# A nanobody against an Omp19 domain protein, substitution by substitution

The starting design is a 116-residue nanobody that sets all three CDR loops against its target, an alkaline proteinase inhibitor/outer membrane lipoprotein Omp19 domain-containing protein from Pseudomonadota.

Target: MPTDAWVGQWNGPEGTFLKVAGSHGTYDLTLSNLDGPRSFKGTADGDTIRFERDGKPQVLRATNGEGTGMKWLADKTECLVVAPGEGFCRE

Starting design: QVQLVESGGGLVRTGGSLRLSCAASGSLNRHWLFKWYRQAPGLQREWIATIYRRRPNKYASSVEGRFTGSRENEETVYLYLNNLEPEDTAVYYCEVRNIVTADSYWGQGTQVTVSS

This is the structural model for those sequences.
């Protein structure tokens, strides 16, 4: 599973983070934005992880820092993004 | 555009307390984060607190346990200064920062003076 490589912690600005745990296409996501941490169940779909937040489908994708839309992350190269402005990077 | 106004500074004796306020003039969304700083005479501006929307605030070690931040609403935060010491004498500033765009706005500061 390509998405098994995403297991670990990904950091955003100001103490925000995304933690990916699990394996074999089934993941526990801890998404901590400025409103605090929330947990979600994610399922692999090719090169993405799909999950539901507040009744709406969400897609976690790999991108570079520019792809997050977040200025503080623009120089990073390994990132995951939920939505424009909601991105997290390792390097 | 966002303008910030700090208030609540003043002269207080050692051991006293003050409440500082920071009010933004514009609408803020969930991407904006408030921070408090201070600058004593002859020193560099020092971060002292980060006030989150719905997660625990963070504090510099020099003030943790004595200062407490809170949020009244999307545009107004407070900083409660307790057990003040002369070393806390400084101009206190608030900043609001957008974590997406990196835009940052500062207030003009409010003076806190702690007498012996």
């Amino acid at each position: 599973m390509p998405t098994d490589a995403w297991v670990g912690q990904w950091n955003g600005p100001e103490g925000t983070f995304l933690k990916v745990a699990g394996s074999h296409g089934t993941y526990d996501l801890t998404l901590s934005n400025l409103d605090g941490p929330r947990s979600f169940k994610g399922t692999a779909d090719g090169d993405t992880i799909r999950f539901e937040r507040d009744g709406k489908p969400q897609v976690l994708r790999a991108t570079n820092g520019e792809g997050t839309g977040m200025k503080w992350l623009a120089d990073k190269t390994e990132c995951l993004v939920v939505a424009p402005g909601e991105g997290f990077c390792r390097e | 555009q966002v303008q910030l106004v700090e208030s609540g500074g003043g002269l207080v004796r050692t051991g006293g307390s003050l409440r500082l306020s920071c009010a933004a003039s514009g609408s803020l969304n969930r991407h904006w984060l408030f921070k408090w700083y201070r600058q004593a005479p002859g020193l560099q501006r020092e971060w002292i607190a980060t006030i989150y929307r719905r997660r625990p605030n963070k504090y510099a070690s020099s003030v943790e346990g004595r200062f407490t931040g809170s949020r009244e609403n999307e545009e107004t935060v407070y900083l409660y200064l307790n057990n003040l010491e002369p070393e806390d004498t400084a101009v206190y500033y608030c900043e609001v920062r957008n974590i997406v765009t990196a835009d940052s706005y500062w207030g003009q500061g409010t003076q806190v003076t702690v007498s012996s």

Numbering is sequential along each chain. Binder Lys35 and Arg97 form salt bridges with target Glu14, and binder Arg53 forms one with target Asp35. Several side chains gather around target Leu34, while CDR3 reaches the target's helical Lys71 and Trp72.

Every structure and binding outcome here is a computer prediction, not a measurement. Each candidate makes substitutions in the parent, the best binder so far.

## V100S

Problem: Val100 in CDR3 touches target Met70 and Gly85 and shares a backbone hydrogen bond with Lys71. Would serine strengthen binding?

Solution: No, predicted binding weakens sharply. Ser100 keeps the backbone bond but loses Met70, suggesting that nonpolar packing matters here.

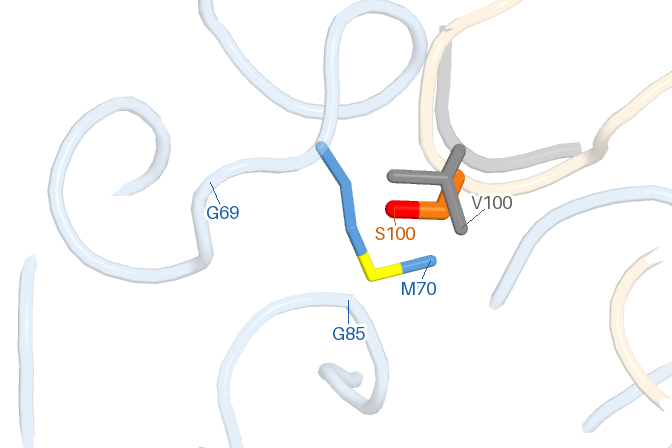
V100S, with the old side chain gray, the new one orange, and target Gly69, Met70 and Gly85 blue. Here and below, any dashes link polar atoms that lie close in one sampled model; some don't hold up in repeat predictions, and the text doesn't count them.

## R53F+V100S

Problem: Arg53 in CDR2 lies against target Leu34 and pairs with Asp35, while Val100 meets target Met70, Lys71 and Gly85. Gain, loss or no change from R53F+V100S?

Solution: A large predicted loss. Phe53 only grazes the target, and Ser100 bonds to target Gly85 instead of Lys71. V100S is already costly alone, so the lost salt bridge's share is unclear.

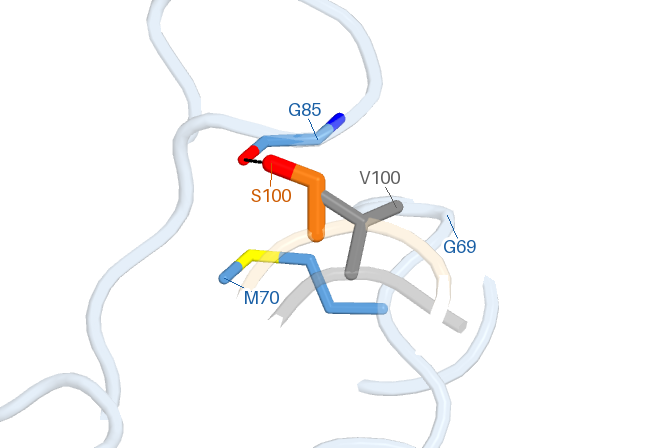
V100S in the double substitution, beside target Gly69, Met70 and Gly85.

## Y52F

Problem: Tyr52 in CDR2 hydrogen-bonds to the backbone of target Glu14 and rests on Leu34. True or false: Y52F binds about as well as the parent?

Solution: False; it is predicted to bind worse. Phe52 still meets Leu34, so the missing hydroxyl and its bond probably explain the drop.

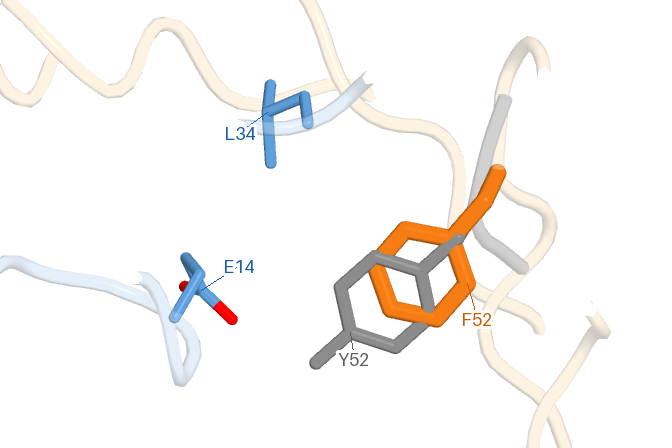
Y52F beside target Glu14 and Leu34.

## R54I

Problem: Arg54 in CDR2 leans on target Asp35. Would isoleucine make the binder better?

Solution: Probably not; it looks worse. Ile54 still touches Asp35, but a hydrocarbon likely suits this acidic neighbor less than a positive charge does.

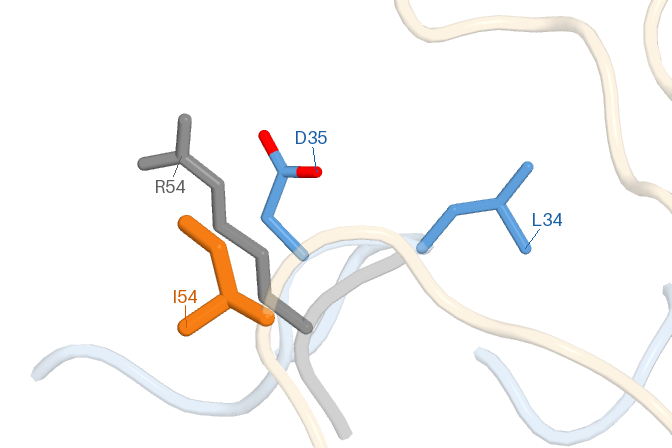
R54I beside target Leu34 and Asp35.

## Y52M

Problem: Tyr52 spans target Glu14 and Leu34. Would binding get stronger with a flexible methionine there?

Solution: No, modelled binding is much weaker. Met52 merely brushes Glu14, apparently replacing neither the hydroxyl's bond nor the ring's packing.

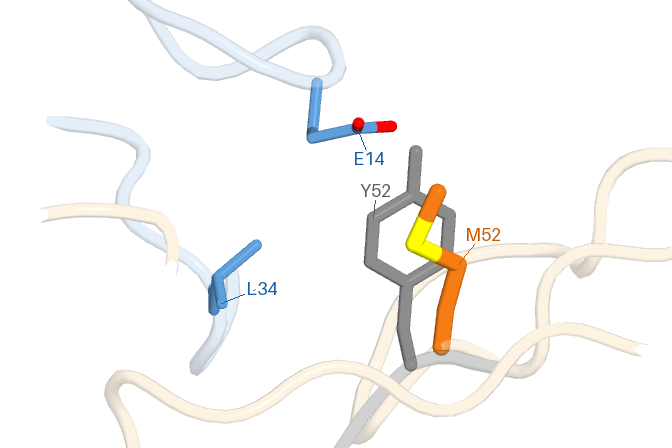
Y52M near target Glu14 and Leu34.

## R97Q

Problem: Arg97 in CDR3 forms a salt bridge with target Glu14. Does glutamine bring a gain, a loss or no change?

Solution: A predicted loss. Neutral Gln97 hardly reaches target Glu14 or Trp72, and losing the charge pair is the likely cost.

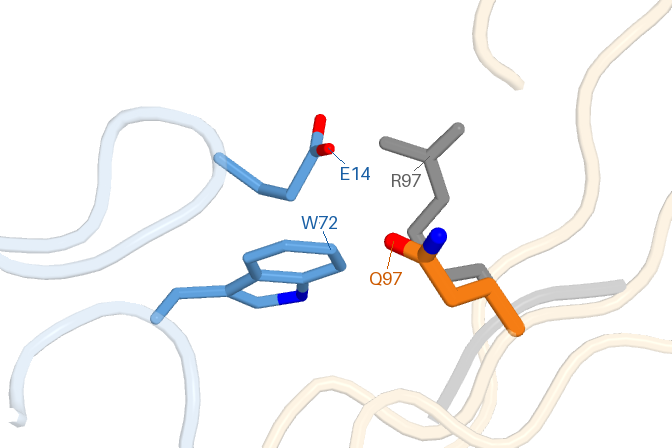
R97Q with target Glu14 and Trp72.

## R54N+R97K

Problem: Binder Arg54 touches target Asp35, and binder Arg97 pairs with target Glu14. True or false: R54N+R97K binds about as well as the parent?

Solution: False; computed binding is worse. Yet Asn54 bonds to the Asp35 backbone, and Lys97 keeps the salt bridge while touching target Trp72. These contacts do not explain the decline.

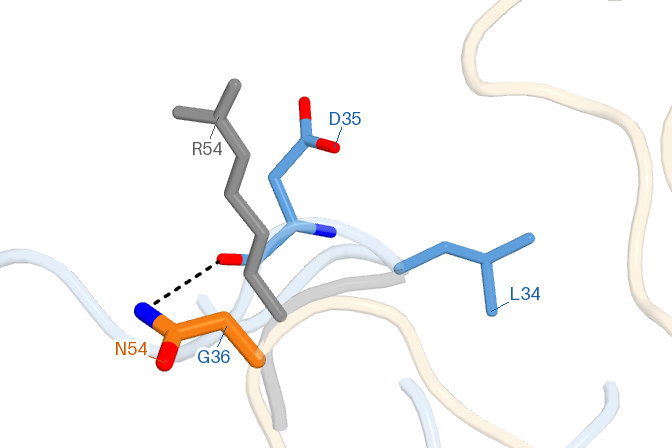
R54N beside target Leu34, Asp35 and Gly36.

## W32M+R55P

Problem: Trp32 in CDR1 grazes target Leu34. Arg55 in CDR2 hydrogen-bonds to target Gly15, Ser32 and Asn33 and touches Leu34 and Gly36. Would W32M+R55P improve the binder?

Solution: Probably, yes, and this candidate becomes the parent. Met32 remains peripheral and Pro55 has no lasting target contact, but binder Arg53 gains a backbone hydrogen bond with target Leu34. Proline may settle CDR2 into a better shape, though neither substitution is tested alone.

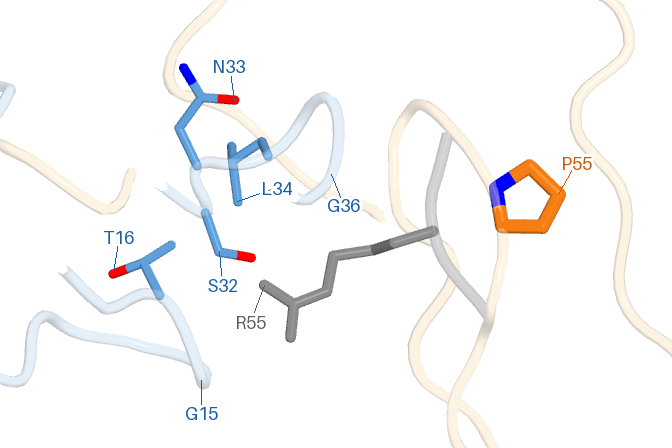
R55P with target Gly15, Thr16, Ser32, Asn33, Leu34 and Gly36.

## Y52F+A102G

Problem: Tyr52 still holds target Glu14 and Leu34, while Ala102 in CDR3 sits against target Lys71 and Trp72. Would Y52F+A102G strengthen binding?

Solution: No, it is expected to weaken. Both new residues make only glancing contact. The hydroxyl is probably missed again, and glycine's own effect cannot be separated.

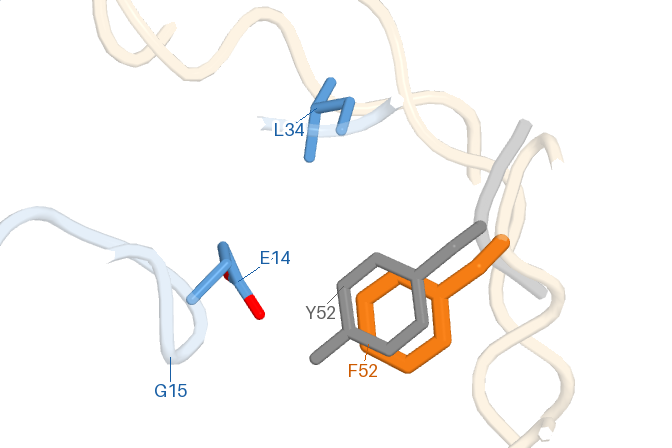
Y52F near target Glu14, Gly15 and Leu34.

## M32S+Y52E

Problem: Met32 skims target Leu34, and Tyr52 engages target Glu14 and Leu34. Gain, loss or no change from M32S+Y52E?

Solution: A large computed loss. Ser32 stays marginal, Glu52 finds no stable partner, and binder Arg53 loses its backbone bond. A negative charge probably fits poorly near target Glu14.

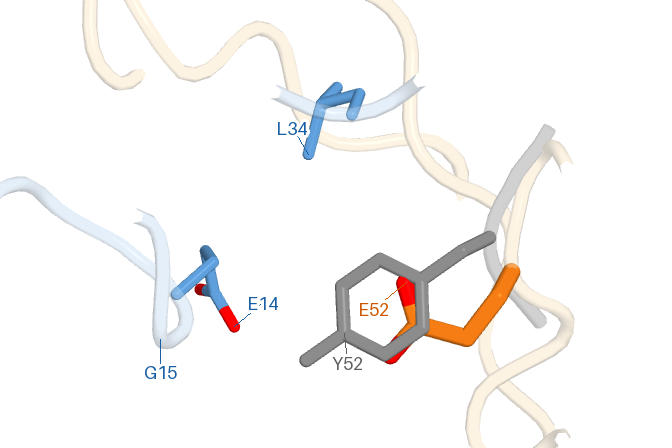
Y52E near target Glu14, Gly15 and Leu34.

## Y52R+V100F

Problem: Tyr52 contacts target Glu14 and Leu34, while Val100 contacts target Lys71 and Gly85. True or false: Y52R+V100F and the parent bind about equally?

Solution: False; predicted binding is far worse. Arg52 makes no persistent contact despite its complementary charge. Phe100 spreads over target Gly69, Met70, Pro84 and Gly85 but loses the Lys71 bond. Either substitution could be responsible.

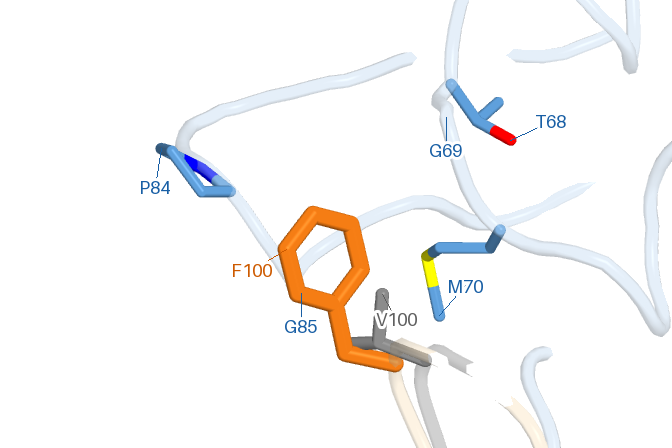
V100F with target Thr68, Gly69, Met70, Pro84 and Gly85.

## Y52L

Problem: Tyr52 offers a hydroxyl to target Glu14 and a ring to Leu34. Would leucine make a better binder?

Solution: Probably not; it looks worse. Leu52 keeps neither contact, and binder Arg53 loses its backbone bond. Hydrophobicity alone seems insufficient here.

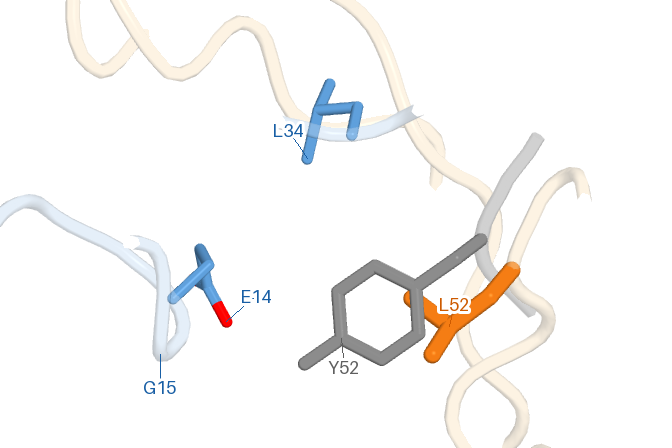
Y52L near target Glu14, Gly15 and Leu34.

## L33F

Problem: Leu33 in CDR1 nestles against target Glu14 and Leu34. Would binding get stronger with phenylalanine?

Solution: Yes, predicted binding is much stronger, and L33F joins the parent. Phe33 keeps both partners. Binder His31 now touches target Pro84 and binder Arg54 gains a backbone bond with target Leu34, although CDR3 sheds some packing. The larger ring may fill the space better and reseat the loops.

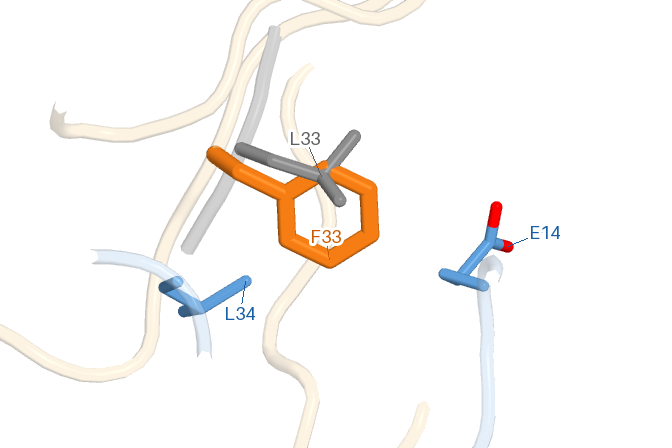
L33F beside target Glu14 and Leu34.

## V100W

Problem: In this parent, Val100 holds target Lys71 through its backbone bond. Gain, loss or no change from tryptophan?

Solution: A large predicted loss. Trp100 bonds to the backbone of target Gly69 and touches Met70, Pro84 and Gly85, but releases Lys71. Its bulk probably displaces CDR3.

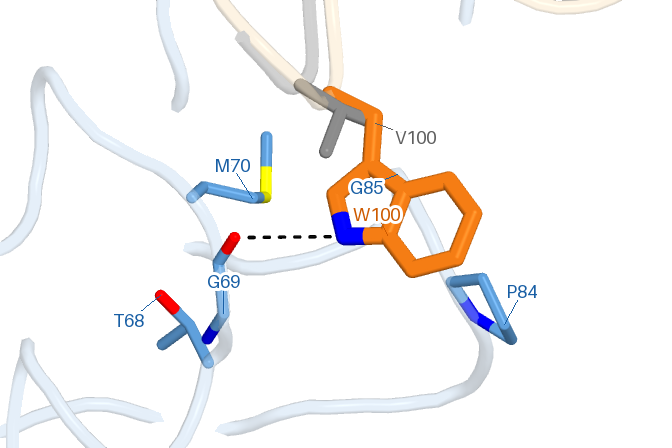
V100W with target Thr68, Gly69, Met70, Pro84 and Gly85.

## F33I

Problem: Phe33 rests on target Glu14 and Leu34. True or false: F33I binds about as well as the parent?

Solution: False; modelled binding is far worse. Ile33 touches the same residues, but binder His31 and Arg54 lose the contacts that came with phenylalanine. This suggests that the ring's size and shape matter.

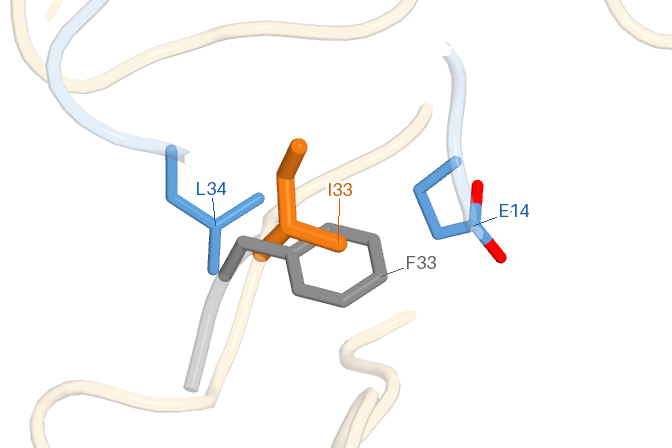
F33I beside target Glu14 and Leu34.

## R30E

Problem: Arg30 in CDR1 lightly brushes target Leu34 and Pro84. Would glutamate improve the binder?

Solution: Probably not; it looks unchanged, so the parent stays. Glu30 only grazes Leu34, and is likely too peripheral for charge reversal to matter.

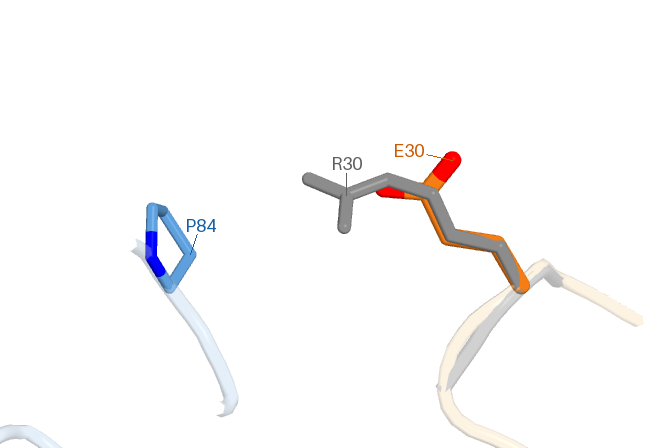
R30E near target Pro84.

## H31F+R97T

Problem: His31 in CDR1 touches target Pro84, and Arg97 now lies against target Trp72. Would H31F+R97T strengthen binding?

Solution: No, predicted binding falls steeply. Both positions keep their partners, and Phe31 adds target Gly85. However, binder Tyr52 and Arg54 lose their hydrogen bonds to the target backbone, suggesting a wider shift that cannot be assigned to either substitution.

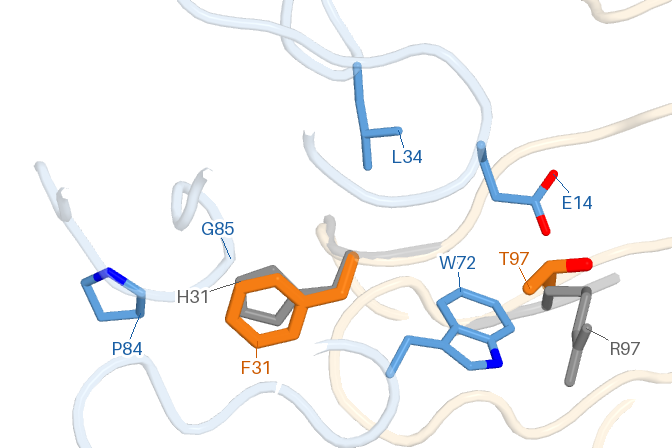
H31F+R97T with target Glu14, Leu34, Trp72, Pro84 and Gly85.

## The resulting design

The best design carries W32M+L33F+R55P. It has a confidently modelled interface and is predicted to bind far better than the start.

Final sequence: QVQLVESGGGLVRTGGSLRLSCAASGSLNRHMFFKWYRQAPGLQREWIATIYRRPPNKYASSVEGRFTGSRENEETVYLYLNNLEPEDTAVYYCEVRNIVTADSYWGQGTQVTVSS

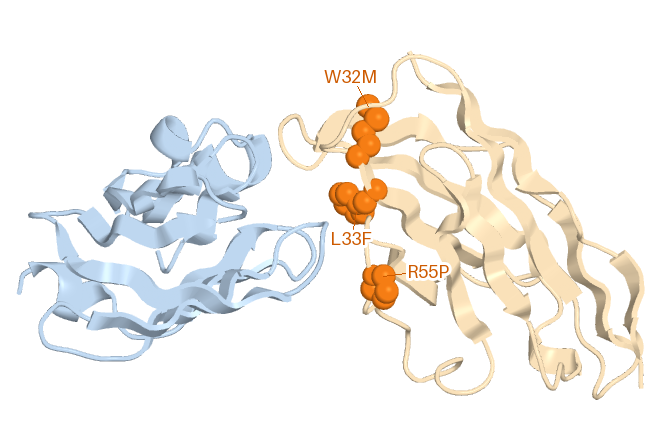
The whole complex, with the target pale blue, the binder pale orange, and the side chains from W32M+L33F+R55P as orange spheres.

## What this target wants

The predictions favor aromatic side chains around target Glu14 and Leu34: phenylalanine at binder position 33 and tyrosine at 52, whose hydroxyl reaches the target backbone. They also favor positive charge near the target's acids, with binder Lys35 facing Glu14 and binder Arg53 and Arg54 beside Asp35. Binder Arg97 looks worth keeping too, though it ends up against target Trp72.

Loop fit appears to count for more than added contacts. The favored CDR2 bonds backbone to backbone with target Leu34, an arrangement that first appears with W32M+R55P. In CDR3, compact, nonpolar Val100 and Ala102 sit along the target helix.

The predictions argue against replacing binder Tyr52, putting an aliphatic residue at 33, removing the charge at 54 or 97, or giving position 100 a serine or a bulky ring.